The target is the archaeal DNA/RNA-binding protein AlbA.

Target sequence: MLMEETSEPHGQEQTKKSETVVHIGNDPVMQSAVDVLSTIGNTKKVIIRSKGNSIPNAVAVANIITEKMLKGNSKVEKITLDTDAAAGIGRMTSTIEIILIKC

Starting nanobody, numbered sequentially along the chain: EVQLVESGGGLVKPGGSLRLSCAASGRTEGVEFMAWFRQAPGKEREFVSAIFGGGGTLYADSVKGRFTISRDNAKNSLYLQMNSLRAEDTAVYYCAAFPVESSDWYDGDGFYWGQGTLVTVSS

Modelled complex:
């Protein structure tokens, strides 16, 4: 299953919430880590999502945040491993969701 | 080991400018990422700007258009030109370096931090 964010049906404005999702692709790990750090600086929680060959990058980003950039002030709250089916054609992709919180 | 020493902080009025410097020494070969972070009193450390080994730059939205990061590879130095300073820019500014840009790192590879330089923006 592809993890897609759905906007609320009414008011397509970007409403601020206590949670923000960052997708981790194939960009350099430190660039992605800085993007996540900037996001969690505006909120108390960030949700990291990735799939397939980018999963190692997502794990590295989470570790860099919690072990280096915000050591002692952040932690992994939850990790969810799942499978995504692309357009119902039988192809499956592994997915990960990592929730980081400031503490 | 990499040592980072920041300088150039001080007191400046709103609308003013400062230029921060960060001298890197020690084992600086292969440092592919350098950055500025800041921590205001009572707040958490936040990202300001970064420069990558290929020359690409990244800025926090709050400083875009006002701050310019640059790097002098010959001097192993990182700079932050801060213009149009505001009260909310008051913070201790930290230089940071990370020698590896990959999904892998070794336990001995550090994310290195300087000790910081204070910038106060006040009337």
């Amino acid at each position: 299953m592809l993890m897609e964010e759905t906007s609320e049906p009414h008011g397509q404005e970007q409403t601020k919430k206590s949670e923000t999702v960052v997708h981790i692709g194939n960009d350099p790990v430190m660039q992605s880590a800085v993007d996540v750090l900037s996001t969690i600086g505006n909120t108390k929680k960030v949700i990291i999502r990735s799939k397939g060959n980018s999963i190692p990058n997502a794990v590295a980003v989470a570790n860099i945040i919690t072990e280096k950039m915000l050591k002692g002030n952040s932690k992994v709250e939850k990790i969810t491993l799942d499978t995504d089916a692309a357009a119902g054609i039988g192809r499956m992709t592994s997915t990960i969701e990592i929730i980081l919180i400031k503490c | 080991e990499v040592q980072l020493v920041e300088s150039g902080g001080g007191l400046v009025k709103p609308g003013g400018s400062l230029r921060l410097s960060c001298a890197a020494s020690g084992r600086t070969e292969g440092v592919e990422f350098m950055a500025w972070f800041r921590q205001a009193p009572g707040k958490e450390r936040e990202f300001v700007s970064a420069i990558f080994g290929g020359g690409g730059t990244l800025y926090a939205d709050s400083v875009k258009g006002r701050f310019t990061i640059s790097r002098d590879n010959a001097k192993n130095s990182l700079y932050l030109q801060m213009n149009s300073l505001r009260a909310e820019d008051t913070a201790v500014y930290y230089c940071a370096a990370f020698p590896v840009e990959s999904s892998d790192w070794y336990d001995g590879d550090g994310f290195y931090w300087g000790q910081g330089t204070l910038v106060t923006v006040s009337s």

All structures and binding outcomes here are computed predictions, and none has been measured in a laboratory.

The first candidate, F52L, ranks about level with the starting design, which remains the baseline. Phe52, in the binder's CDR2, rests against AlbA's Gln31, and the smaller leucine only grazes it. The pose shifts and binder Phe33 picks up target Met69, so a gain in one place may offset a loss in the other.

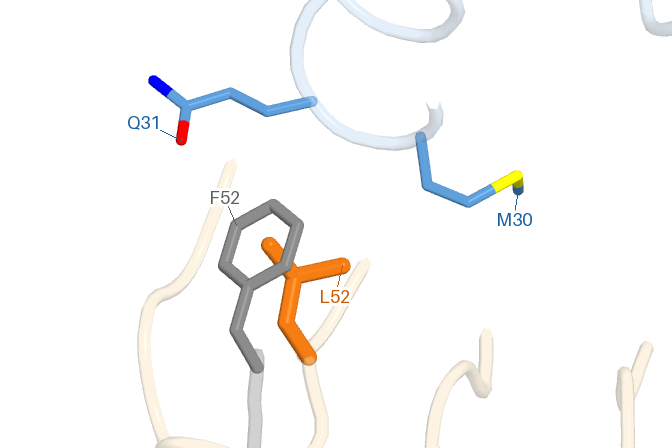
F52L beside target Met30 and Gln31, with the old side chain in gray, the new one in orange and target residues in blue. The close-ups each come from a single predicted structure, whose polar contacts are dashed; the text follows the consensus of the predictions, so the two can differ.

F52L+S103Y+W105G also leaves predicted affinity about where it was. Leu52 again skims target Gln31 in a shifted pose. In CDR3, Ser103 lay against target Pro56, whereas Tyr103 meets Val29, and Gly105 gives up the tryptophan's contacts with target Asn63 and Ile64. Either that large ring contributes little or the other edits compensate for it.

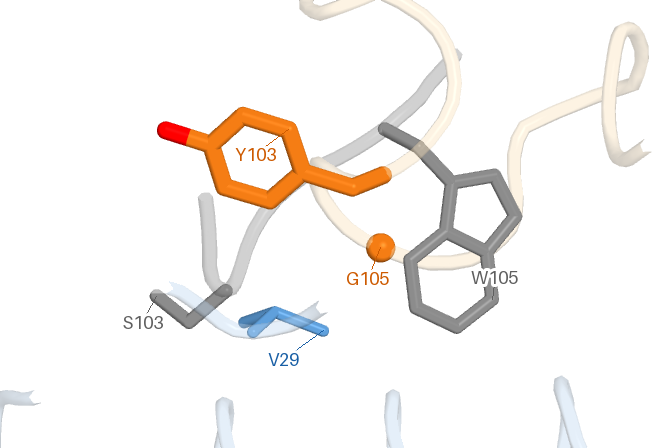
S103Y and W105G near target Val29, with the old binder laid onto the new pose.

With L58Y, predicted affinity rises, and this candidate becomes the baseline. Leu58 in CDR2 touches Val34 on a target helix, and tyrosine keeps that contact while extending to the neighbouring Asp35. A ring with a polar tip plausibly suits this border between a hydrophobic residue and an acidic one. Elsewhere, binder Trp113 gains target Met69, and the salt bridge from binder Glu44 to target Lys102 is lost.

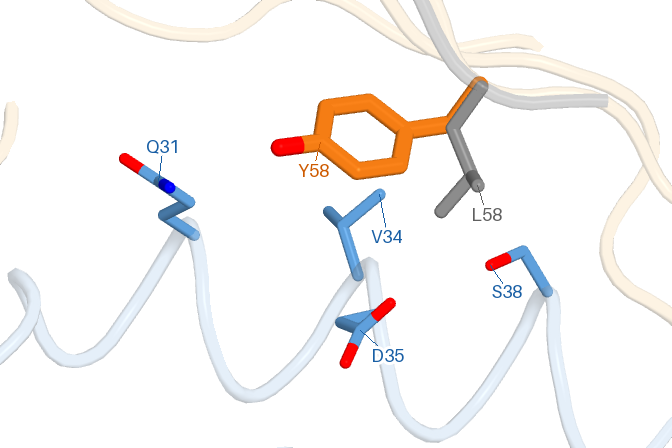
L58Y with target Gln31, Val34, Asp35 and Ser38, the old binder superposed on the new pose.

F98R+V100M+F111D ranks far lower. In the baseline's CDR3, Phe98 sits against target Met30, Val100 brushes the same residue, and Phe111 covers target Lys68 and Met69. The candidate cannot be placed reliably on AlbA, so there are no new contacts to read. Replacing two aromatic rings with charges beside methionines is a likely source of trouble, but the three edits cannot be separated here.

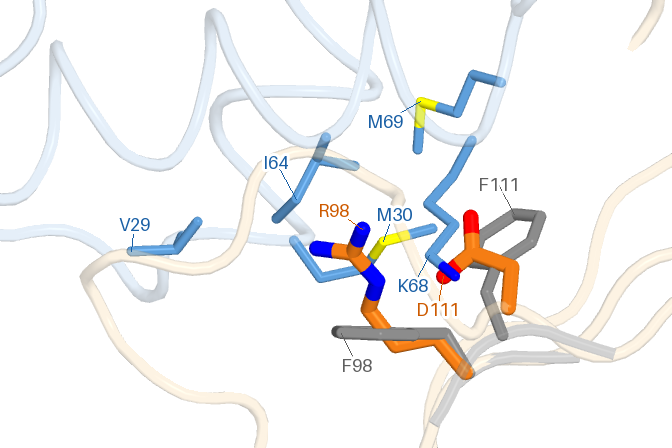
F111D and F98R laid onto the earlier pose, among target Val29, Met30, Ile64, Lys68 and Met69.

For V100L+D109V+F111D, predicted affinity is higher, and all three CDR3 edits carry forward. Leu100 loses the valine's faint contact with target Met30. Asp109 had no stable partner, but Val109 lies against target Lys68 and makes a backbone hydrogen bond to it. Asp111 gives up the phenylalanine's contact with target Met69 and forms a salt bridge with that same lysine.

A lysine offers both a long hydrocarbon stem and a charged tip, so a valine and an aspartate make a sensible pair around it. The pose also moves: binder Asp61 reaches target Asn42, binder Tyr106 reaches Val29, binder Trp105 trades Ile64 for Pro56, and binder Phe47 leaves Val34. No single edit can take the credit, though F111D is evidently tolerable in this company.

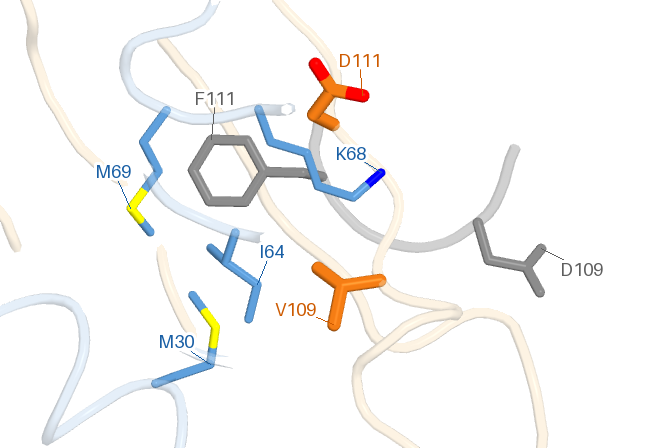
F111D and D109V with target Met30, Ile64, Lys68 and Met69.

Y106G makes no appreciable difference to the ranking and is not kept. Tyr106 in CDR3 leans on target Val29, while the glycine has only glancing contact with Ala60 and Ile64. Since the whole ring can go at no clear cost, its contact is probably peripheral.

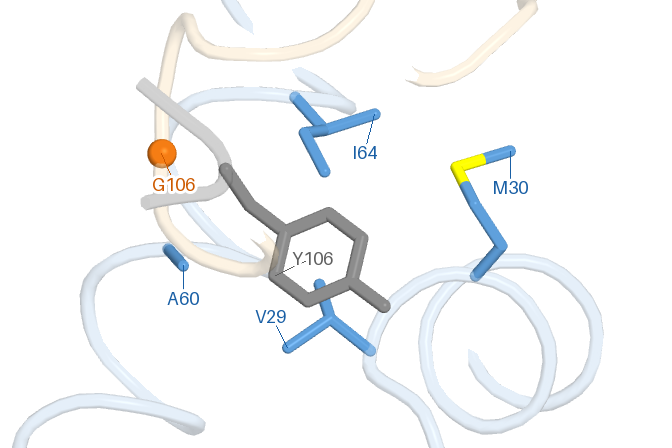
Y106G near target Val29, Met30, Ala60 and Ile64.

Predicted affinity falls with S103R+Y106D+D107F, so the baseline stands. Binder position 103 has no lasting contact as either serine or arginine. Asp106 loses the tyrosine's hold on target Val29, and Phe107 settles against Val29 and Ala60, where Asp107 only brushed Ala60 and Asn63. In effect the aromatic contact moves one step along CDR3, while binder Trp113 loses target Met69. The rearranged charges may be responsible, but the contacts do not single out a cause.

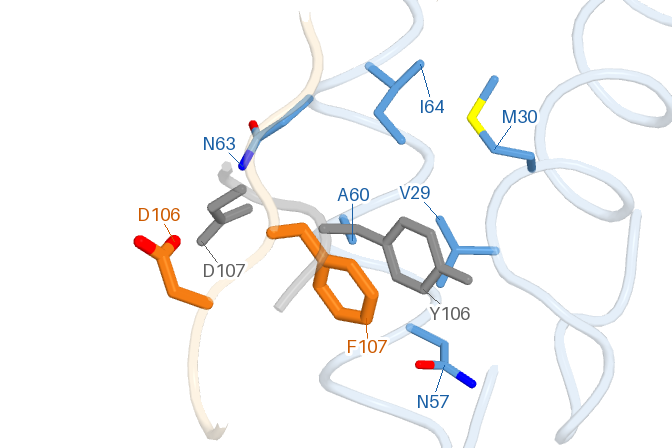
D107F and Y106D with target Val29, Met30, Asn57, Ala60, Asn63 and Ile64.

Y59H+W105H+Y106F ranks alongside the baseline and is set aside. In CDR2, His59 drops the tyrosine's marginal contact with target Ser38. In CDR3, His105 lets go of target Pro56, and Phe106 lies on Ile64 instead of Val29. Once more, positions 105 and 106 of the binder change partners with little net effect, which suggests that this stretch is no anchor.

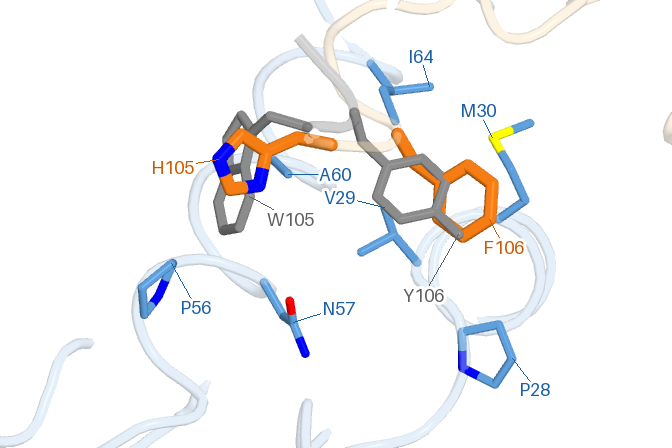
Y106F and W105H among target residues including Val29, Pro56 and Ile64.

The single edit D111M ranks lower. Methionine touches target Lys68 and Met69, much as the original phenylalanine did, but cannot make the aspartate's salt bridge. Nearby contacts reshuffle too: binder Phe98 loses target Met69, binder Tyr106 loses Val29, binder Trp105 moves from Pro56 to Val29 and Ile64, and binder Phe47 regains Val34. The simplest reading is that pairing with the lysine's charge is worth more here than extra hydrophobic surface. Asp111 stays.

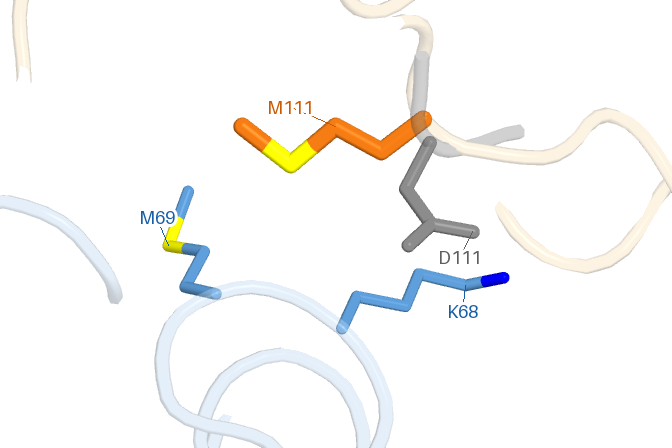
D111M beside target Lys68 and Met69.

Predicted affinity holds roughly steady with Y58S, and the tyrosine is retained. In this baseline, binder Tyr58 hydrogen-bonds to target Gln31 and rests on Val34, whereas serine scarcely reaches Val34 and Ser38. The contacts do not explain why that loss costs so little, and it warns against attributing the earlier gain from L58Y to ring size alone.

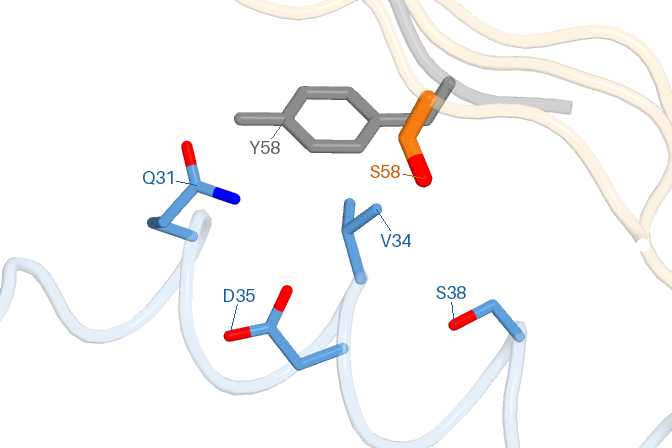
Y58S with target Gln31, Val34, Asp35 and Ser38.

With A50L, predicted affinity falls steeply. Ala50 in CDR2 is just within reach of target Val34, and the leucine candidate yields no trustworthy arrangement of the complex. A light contact need not mean there is room to fill: the branched side chain may crowd the target helix or displace the binder's own neighbouring residues. The baseline keeps its alanine.

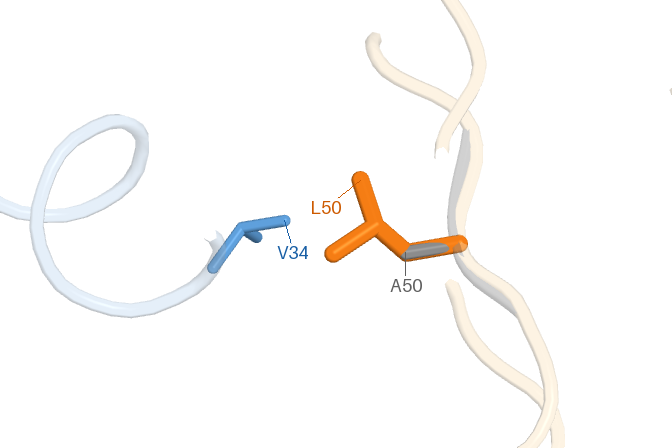
A50L laid onto the earlier pose, next to target Val34.

F33L ranks higher and becomes the baseline. Phe33 in CDR1 spans target Met30, Val34 and Met69, and leucine keeps only Val34. Around it, however, binder Phe47 gains target Ser38 and binder Val109 gains Met30, while binder Tyr106 leaves Val29. A smaller side chain that is still hydrophobic may let the surrounding surface seat better, even though the residue itself touches less.

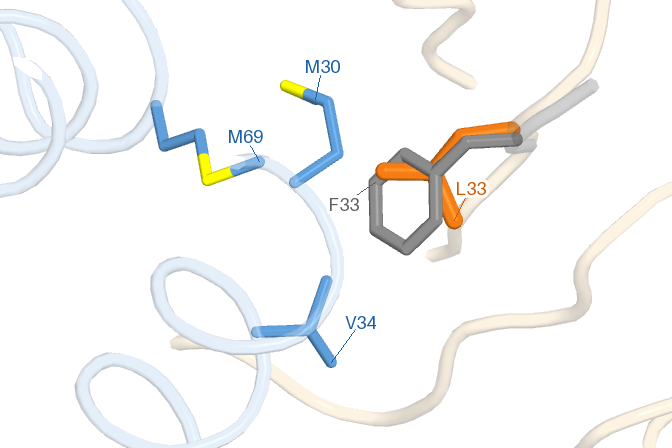
F33L against target Met30, Val34 and Met69.

G110S leaves the ranking essentially unchanged and is not adopted. Although this CDR3 position lies between the two residues that hold target Lys68, neither glycine nor serine engages AlbA consistently. The loop appears to accept a small side chain here without benefiting from it.

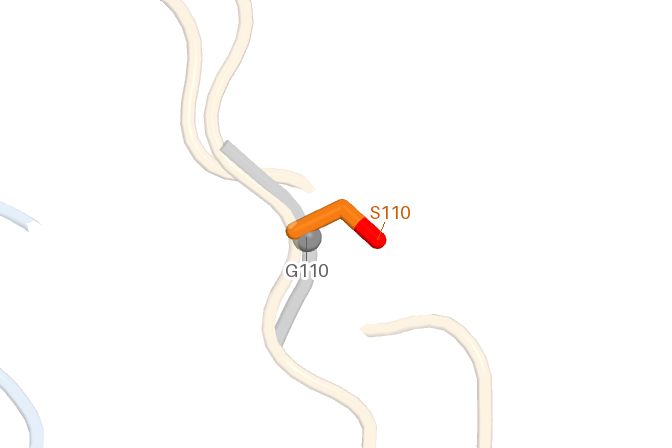
G110S, with no target residue near enough to draw.

Predicted affinity is higher for F52L+P99R+D107Y, and the set joins the baseline. Phe52 by now contacts target Met30 and Val34, and Leu52 keeps both while adding Gln31. The CDR3 positions 99 and 107 have no persistent target contact before or after. Elsewhere, binder Glu32 reaches target Met30, and binder Tyr58 now lies against Asp35 and hydrogen-bonds to it. Binder Tyr106 and Trp113 lose target Ala60 and Met69, respectively.

A closer fit along the target helix from Met30 to Asp35 could account for the gain. But F52L alone was neutral in the starting design, so either its surroundings now matter or the other two edits act indirectly, perhaps through the shape of CDR3.

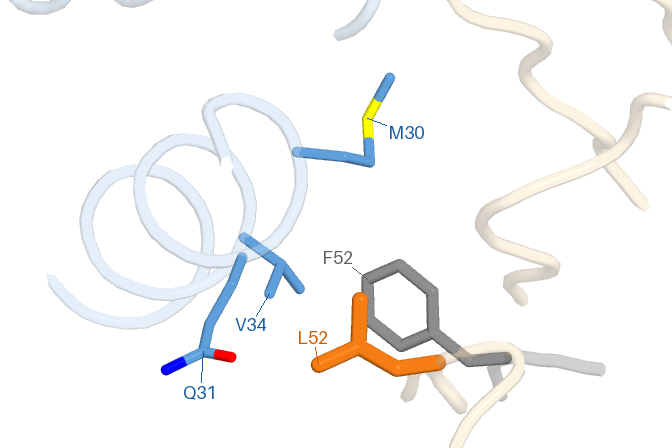
F52L with target Met30, Gln31 and Val34.

G108V ranks about the same, leaving the baseline in place. Neither glycine nor valine at this CDR3 position finds a regular partner on AlbA. Binder Tyr107 gains a hydrogen bond to target Asn63 and binder Leu52 loses Met30, changes that may cancel or may both be minor.

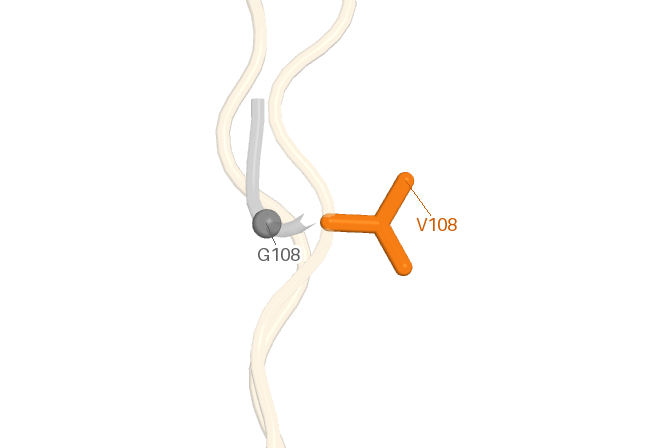
G108V, with no target residue within drawing distance.

For F98L, predicted affinity is lower. Both side chains reach from CDR3 to target Met30 and Met69, so the identity of the partners does not explain the drop. Aromatic rings often interact favorably with methionine sulfur, and the broader phenylalanine may also fill this space more completely. Phe98 is kept: the same substitution that helped at binder position 33 hurts here.

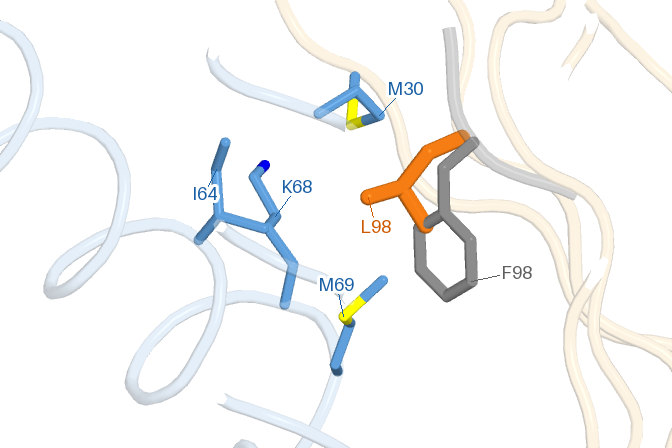
F98L among target Met30, Ile64, Lys68 and Met69.

G53D brings no real change in predicted affinity and is not carried forward. This CDR2 position makes no sustained contact with AlbA in either form, so the added charge has no evident partner. Binder Phe37 loses target Met69 without an apparent penalty.

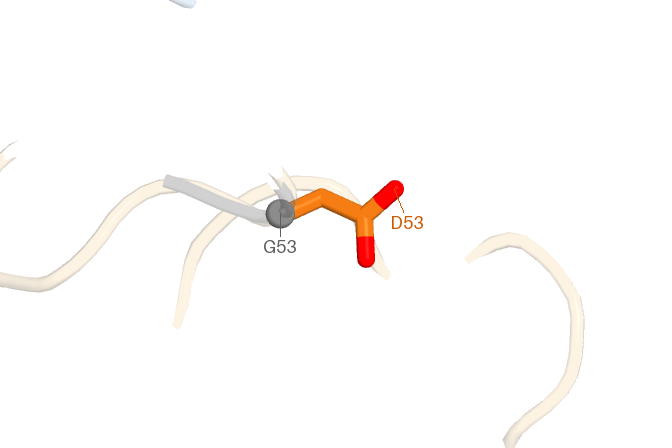
G53D, with no target residue close enough to appear.

Y58I ranks lower than the baseline. Isoleucine preserves the contact with target Val34 but loses both the packing and the hydrogen bond with Asp35. Binder Leu52 also comes off Val34, and binder Asp61 loses its backbone hydrogen bond to target Asn42. Tyrosine has now outranked leucine and isoleucine, while serine matched it in an earlier baseline. That pattern suggests the site favors some polar character over a purely aliphatic side chain.

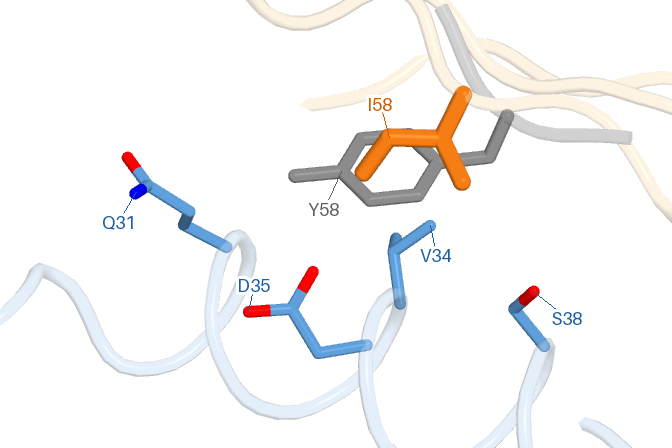
Y58I beside target Gln31, Val34, Asp35 and Ser38.

Predicted affinity is far lower with L52V+Y58K+D111I. The shorter Val52 retains target Gln31 but no longer reaches Met30 or Val34. Lys58 stays against target Val34 and Asp35, replacing the tyrosine's hydrogen bond with a salt bridge, while Ile111 touches target Lys68 without pairing with its charge. Binder Ala50 gains Val34 and binder Phe37 loses Met69. The loss of Asp111 echoes D111M, although the blame cannot be divided among the edits, and the new salt bridge does not rescue the combination.

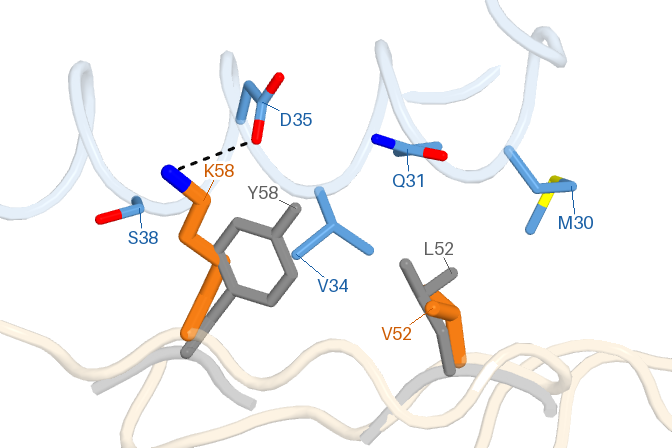
Y58K and L52V with target Met30, Gln31, Val34, Asp35 and Ser38.

The best design overall carries F33L+F52L+L58Y+P99R+V100L+D107Y+D109V+F111D. It ranks far higher than the starting nanobody, and its interface is predicted with confidence.

Final sequence: EVQLVESGGGLVKPGGSLRLSCAASGRTEGVELMAWFRQAPGKEREFVSAILGGGGTYYADSVKGRFTISRDNAKNSLYLQMNSLRAEDTAVYYCAAFRLESSDWYYGVGDYWGQGTLVTVSS

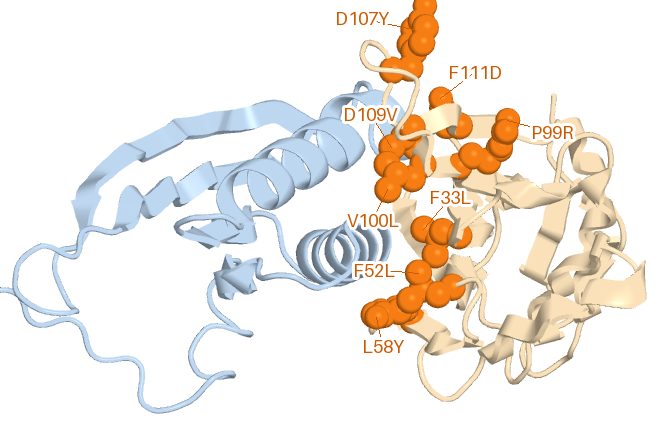
The whole final complex, with AlbA in pale blue, the binder in pale orange and the side chains that differ from the start as orange spheres.

The predictions favor a binder that covers AlbA's helical patch of Met30, Val34, Leu37 and Met69 with hydrophobic side chains of well-matched size. On the binder, that means leucine over phenylalanine at 33 and phenylalanine over leucine at 98, with Leu52 alongside and the framework residues Phe37 and Phe47 covering target Leu37.

Around that patch, they favor polar partners. The clearest is binder Asp111, which pairs with target Lys68 while binder Val109 adds nonpolar contact and a backbone hydrogen bond. Binder Tyr58 suits the boundary between target Val34 and Asp35, although serine did about as well when tried. Binder Asp61 also hydrogen-bonds to target Asn42, but no edit tests its importance.

The predictions disfavor enlarging binder Ala50 to leucine, placing a purely aliphatic residue at 58, and exchanging Asp111 for a hydrophobic one. Arginine at 98 and valine at 52 are suspect as well, though each appears only in a combination. The edits tried at binder positions 53, 108 and 110, and the removal of the ring at 106, change little, so those sites seem to matter much less than the ones facing the hydrophobic patch and target Lys68.